# Side-chain replacements in a minibinder for a Lon N-terminal domain

The target was a Lon N-terminal domain-containing protein from a Flavobacteriales bacterium: MYAVFPLNIVVLPEECVALHLFEPRYRQLFKDHKEGEEFVIVRQHQGKRSEFGTLVYIEKIVNEFPDETVDVIVKGSSIVRINEFHELYPNKLYSGVDVEINEINAEPNKELQEEFKKYLLSSKKRHVKEHSNSLFYIANRLELDTDTKNEMIEHLNGESINRFLLNQIKFLSKIREQESLLDQNFYLN

The starting design was a 67-residue minibinder: SKKERKLEILRKALEYVKRSPNDFFKLDIDLDDDIGATIQIPNKHGLTKEEAIAELEKMIKEVENEQ

Folding the sequences together gives this model.
Amino acid sequence: MYAVFPLNIVVLPEECVALHLFEPRYRQLFKDHKEGEEFVIVRQHQGKRSEFGTLVYIEKIVNEFPDETVDVIVKGSSIVRINEFHELYPNKLYSGVDVEINEINAEPNKELQEEFKKYLLSSKKRHVKEHSNSLFYIANRLELDTDTKNEMIEHLNGESINRFLLNQIKFLSKIREQESLLDQNFYLN
Amino acid sequence: SKKERKLEILRKALEYVKRSPNDFFKLDIDLDDDIGATIQIPNKHGLTKEEAIAELEKMIKEVENEQ
Repeated sequence: MYAVFPLNIVVLPEECVALHLFEPRYRQLFKDHKEGEEFVIVRQHQGKRSEFGTLVYIEKIVNEFPDETVDVIVKGSSIVRINEFHELYPNKLYSGVDVEINEINAEPNKELQEEFKKYLLSSKKRHVKEHSNSLFYIANRLELDTDTKNEMIEHLNGESINRFLLNQIKFLSKIREQESLLDQNFYLN
Repeated sequence: SKKERKLEILRKALEYVKRSPNDFFKLDIDLDDDIGATIQIPNKHGLTKEEAIAELEKMIKEVENEQ
């Protein structure tokens, strides 16, 4: 069983998120996990909770305040499927989950690597590696929205994630091309 | 009371945002849900300090007007 932290966010593996924790239950969660223990972040929005989430850990304690509130950076490690949600972790203020860890060991295929390189050349992201052995390195450079990230983590194997990311890169590239054409027409008229 | 708890949560969030050196905020607040409240601190694409303050003040007014 892992502690669970519901938020309206999806954290991808290798992604960092900065949080301010001030409620008693999340201050307790911090104290229980500040030495790098893993807990789950699951998306919850408008009463709907995802069936998938991510194991995360506290990578950095940015600030600790006198009232025991904290600023932290959490980092995603592994995608999980939620098998059971417990409203109360035993003897804790926070909830708990039973999960199945989905380890994605596949690498970006050749087509995805080529499209990622093209995407970086057409963007202003010049300090980003053009080649990576991690699907999530690529995913984290696409600035995907929460709904798209949630769809991505529902894929249970590397082949389907490769295809998903390829489609996302092509979609983002097409949007950029259309925006360029619209800007030209708008200013010329 | 539930009303007093909601106000305490919102006022604590407002105090943090006002004193914070951060540029952007995302408010993950649902006071009618068991989730409660957390503030995300994005590097980009969030509420500015002024926008976050305005949103929190709006939420406080709504709770103050609850019956």

Let's begin with the site. The binder's first helix lay against target F22, H20 and F65. Its second strand and the residue just beyond made backbone hydrogen bonds with target H20 and A18, while the preceding loop met target P6, R25, Y26 and Q44.

All structures and binding changes here were computed, and none was checked by experiment. Each step was compared with the baseline, the best design up to that point.

## 1. I35F

Our first replacement, I35F in the binder's loop, was predicted to impair binding severely. Like isoleucine, phenylalanine rested on target P6 and Q44, but its backbone hydrogen bond moved from Y26 to R25. The rigid ring may have displaced the loop.

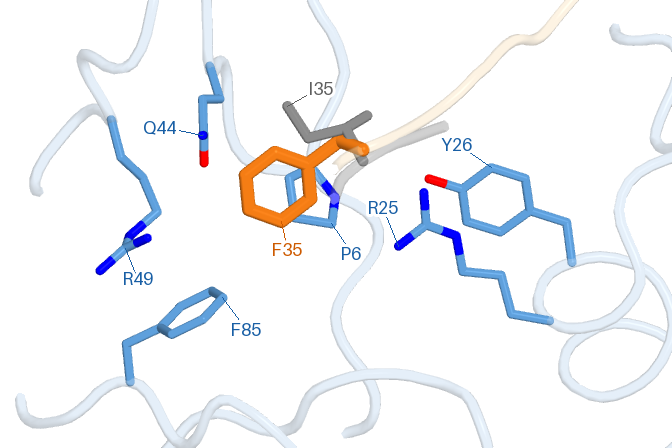
I35F beside target P6, R25, Y26 and Q44, with the old side chain gray, the new one orange and target residues blue. In every panel, a dashed line is a polar contact in that particular model; the description keeps to bonds found in a majority of the models.

## 2. I41V

With I41V, just past the binder's second strand, predicted binding was greatly reduced. Isoleucine had touched target A18 and paired with its backbone. The valine variant could not be placed reliably, so any role for the missing carbon remained a guess.

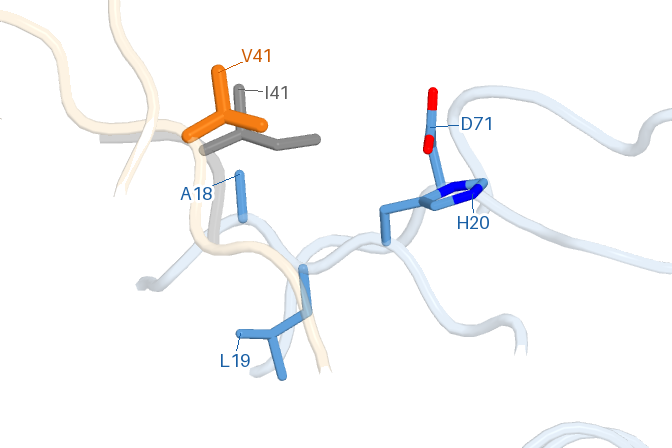
I41V with target A18, L19, H20 and D71.

## 3. Q40Y

Next door in the strand, Q40Y was expected to hurt badly. Glutamine had lain across target I9 and L19. Those nonpolar neighbors might seem to suit a ring, but no dependable binding arrangement emerged. Perhaps tyrosine was too bulky.

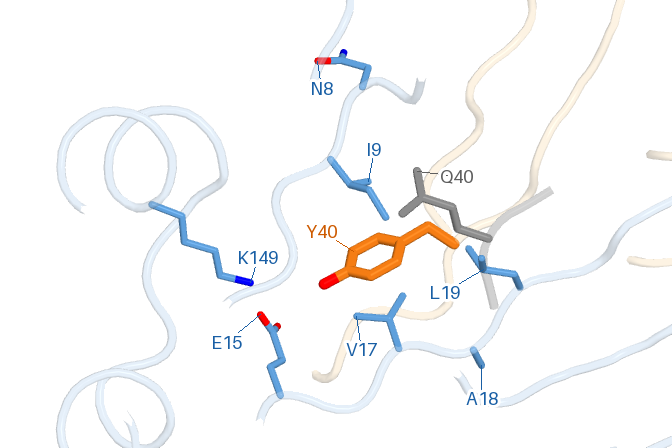
Q40Y near target I9 and L19.

## 4. A13K

In the binder's first helix, A13K made binding far less likely, by the model. Alanine's methyl group had sat against target F22. The variant's position was uncertain, though a long, charged side chain plausibly fitted that close contact poorly.

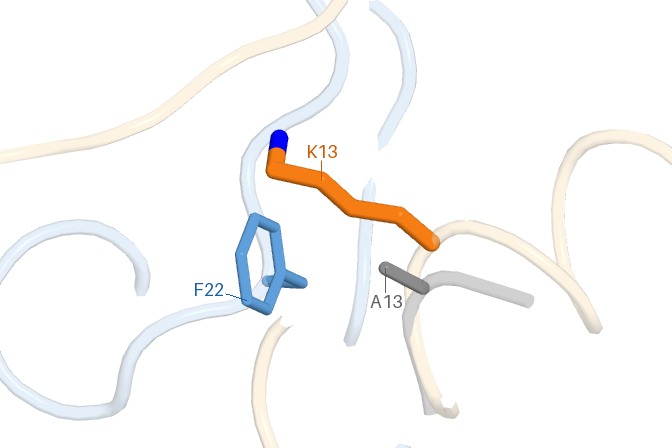
A13K and target F22.

## 5. A37V

Back in the loop, predicted affinity was much lower with A37V. Alanine had touched target F22 and hydrogen-bonded to E23 through its backbone. The model did not settle on a complex for valine, whose branch close to the backbone may have crowded the loop.

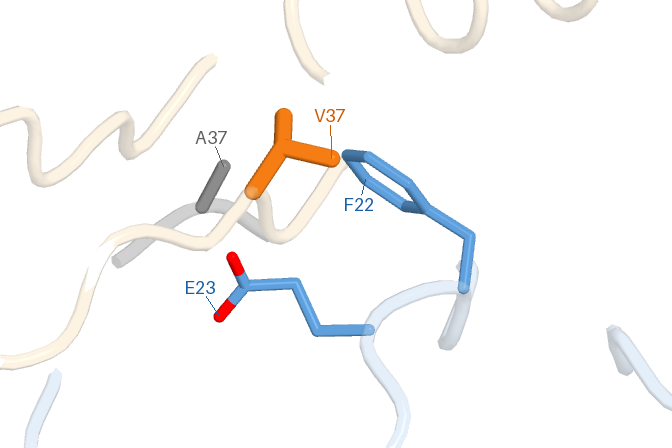
A37V, laid onto the earlier design's pose, with target F22 and E23.

## 6. K26Y

K26Y, in the binder's first strand, was predicted to impair binding. Lysine had donated a hydrogen bond to the backbone of target N8, whereas tyrosine only grazed that residue. A new bond from binder D33 to the target's G47 backbone apparently did not compensate.

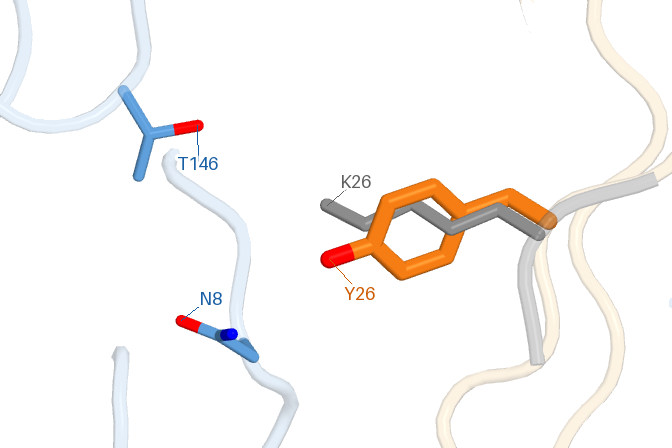
K26Y with target N8 and T146.

## 7. D34Y

Predicted binding fell steeply with the loop replacement D34Y. Aspartate had bonded through its backbone to target R25 and sat near the like-charged E87. Tyrosine removed that charge, leaned on P6, R25 and Y26, and hydrogen-bonded to the latter two.

So why the drop? Binder D33 lost its bond to target Q44, I35 left P6, and Y16 stopped packing against D71. The ring seemed to gain contacts at other residues' expense.

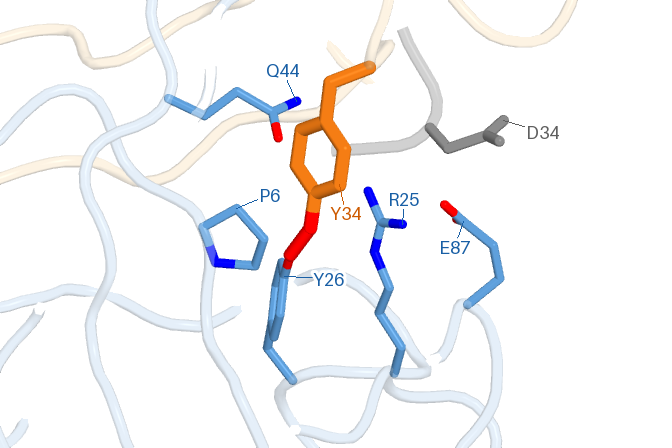
D34Y among target P6, R25, Y26, Q44 and E87.

## 8. R5K

R5K, early in the first helix, left predicted binding essentially unchanged. Arginine had formed a salt bridge with target E23 but also approached the positive R25. Lysine made no lasting contact, so attraction and repulsion may have been lost together.

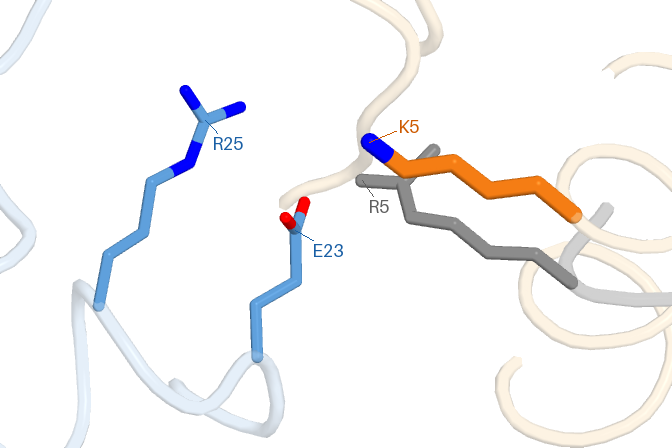
R5K with target E23 and R25.

## 9. I35V

Returning to position 35, I35V was expected to hurt. Valine kept target Q44 but traded P6 for L7 and lost the backbone bond to Y26. Binder G36 and T38 gained hydrogen bonds, while D34 lost its bond to R25. The shorter side chain seemed to resettle the loop less favorably.

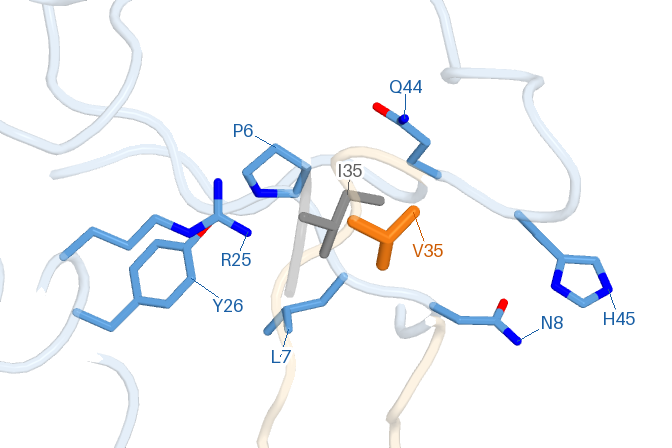
I35V beside target P6, L7, Y26 and Q44.

## 10. I35R

I35R was predicted to improve binding, and it became the baseline. Arginine preserved isoleucine's contacts with target P6, Q44 and Y26, and added a hydrogen bond to the Q44 backbone. Its long, flexible stem probably supplied the packing while its polar tip reached a partner that isoleucine, valine and phenylalanine could not bond to.

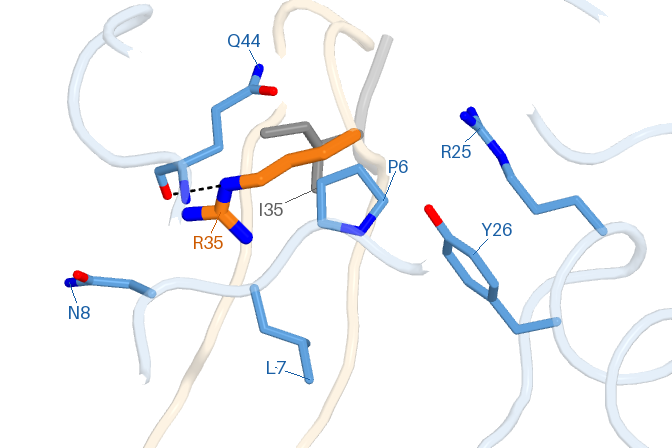
I35R beside target P6, Y26 and Q44.

## 11. A37Q

With R35 in place, predicted affinity was higher after A37Q, which was also carried forward. Glutamine kept the backbone bond and packing with target E23 but gave up F22. Unlike valine, it is unbranched next to the backbone, which may have eased its fit.

Elsewhere, binder R19 gained contact with target F65 and a salt bridge to D67, although E15 also neared that acid and R35 lost its bond to Y26. The benefit may therefore have come partly from the helix.

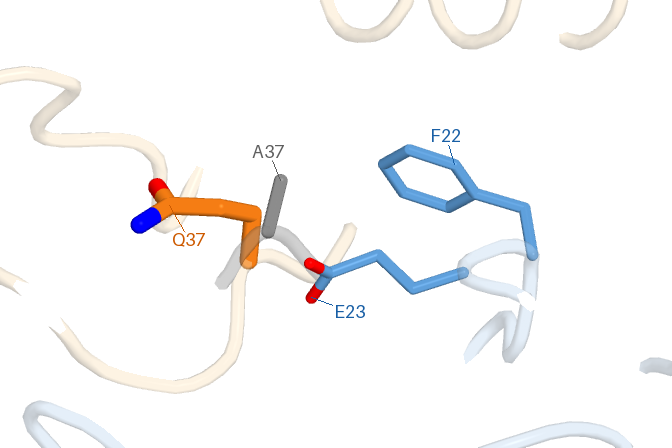
A37Q with target F22 and E23.

## 12. D28Q

The design was far less likely to bind, by the model, with D28Q in the first strand. Glutamine retained aspartate's packing and hydrogen bond at target N8 and even reached I9. However, binder R19 lost target F65 and its bond to T69, suggesting that the longer side chain shifted the binder as a whole.

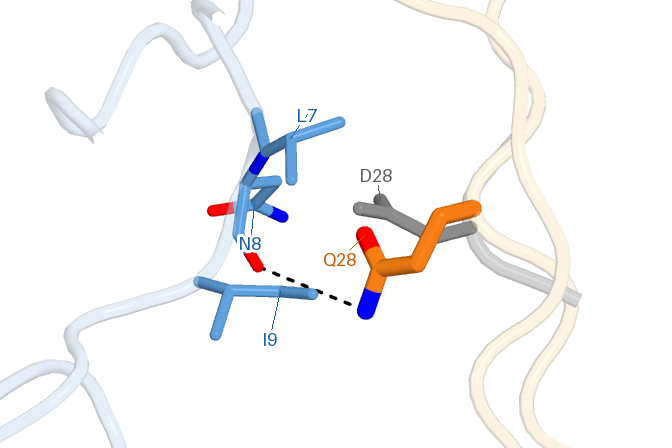
D28Q near target L7, N8 and I9.

## 13. D33Q

In the loop, D33Q reduced predicted binding. Aspartate had touched target Q46 and hydrogen-bonded to Q44 and the backbones of Q46 and G47. Glutamine kept only the G47 bond. A short carboxylate, well suited to accepting hydrogen bonds, seemed the better match for this target loop.

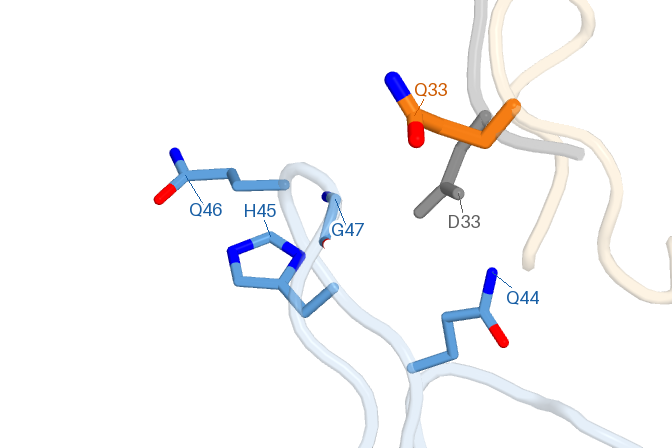
D33Q with target Q44, H45, Q46 and G47.

## 14. G36I

G36I was predicted to impair binding heavily. This loop glycine had paired backbone to backbone with target P6. Isoleucine exchanged that bond for packing on P6 and Q44, and binder D33 and D34 lost bonds to Q46 and Q44, respectively. Although R35 gained a salt bridge with target E87, the loop probably needed glycine's close approach.

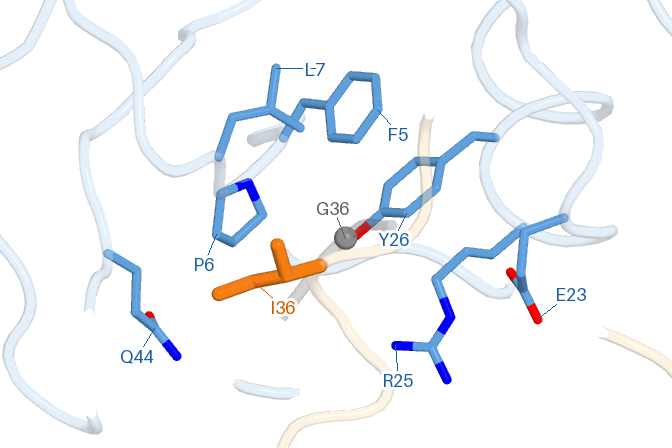
G36I among target P6, L7 and Q44.

## 15. R35I

Restoring isoleucine with R35I lowered predicted affinity sharply. In this baseline, arginine had lain along target P6, L7 and Q44 and bonded to the Q44 backbone. Isoleucine kept only Q44 packing and the backbone bond to R25, reinforcing the case for arginine's reach and polar tip.

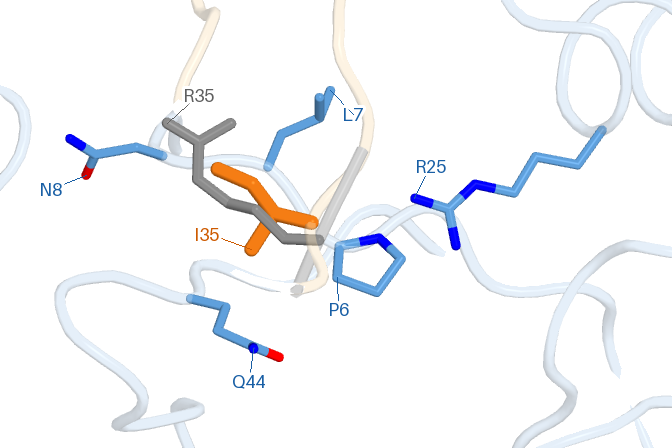
R35I beside target P6, L7, R25 and Q44.

## 16. R35N

R35N was expected to hurt greatly. Asparagine retained the hydrogen bonds to target R25 and Q44 and touched P6 and Q44, so those contacts alone were not enough. It missed L7, while binder D28 lost N8 and R19 lost its T69 bond. Arginine's length or charge may have helped position the wider interface.

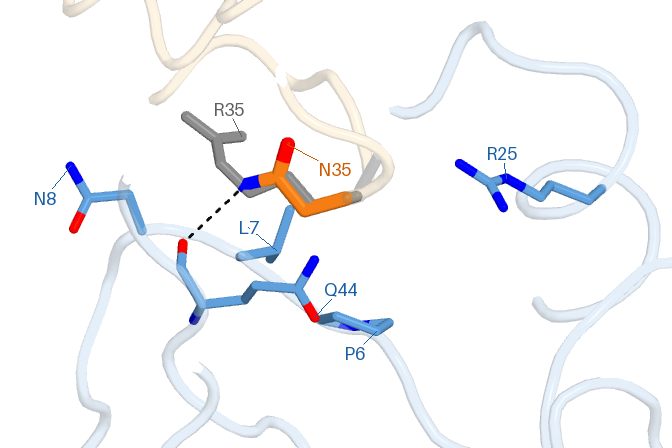
R35N beside target P6, L7, R25 and Q44.

## What the predictions favored

The best design came from step 11 and carried I35R and A37Q: SKKERKLEILRKALEYVKRSPNDFFKLDIDLDDDRGQTIQIPNKHGLTKEEAIAELEKMIKEVENEQ

Its predicted binding was much better than the starting design's, and its interface was modelled with confidence.

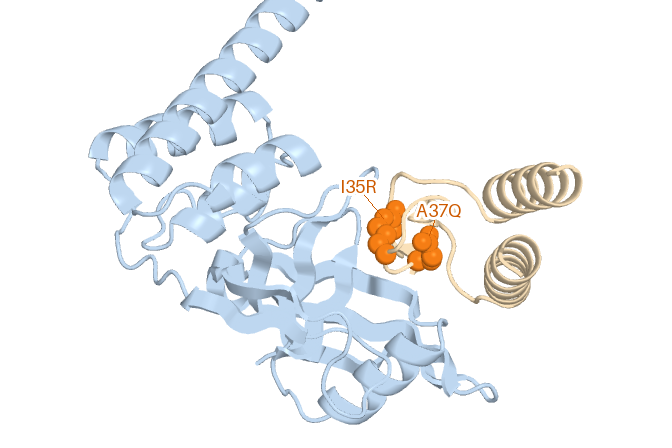
The final complex, with the target pale blue, the binder pale orange and side chains differing from the start as orange spheres.

So what did this target want? In the binder's loop, the predictions favored a short acid at 33 for the target's Q44–G47 stretch, aspartate over tyrosine at 34, and long, flexible arginine at 35 along P6, L7 and Q44. They preferred glycine at 36 against P6, and glutamine at 37 beside E23.

Binder I39 and I41 paired with the backbones of target H20 and A18, and isoleucine was preferred to valine at 41. Near target N8, lysine at 26 and aspartate at 28 fared better than their replacements. In the helix, I9 and K12 covered target F22, Y16 met H20, F65 and D71, and R19 reached D67 and T69, though these positions were never varied.

The predictions argued against aromatic rings at 26, 34, 35 and 40, lysine in place of the small A13, and branching near the backbone at 35 through 37. Extra local contacts were a poor bargain when established hydrogen bonds were lost elsewhere.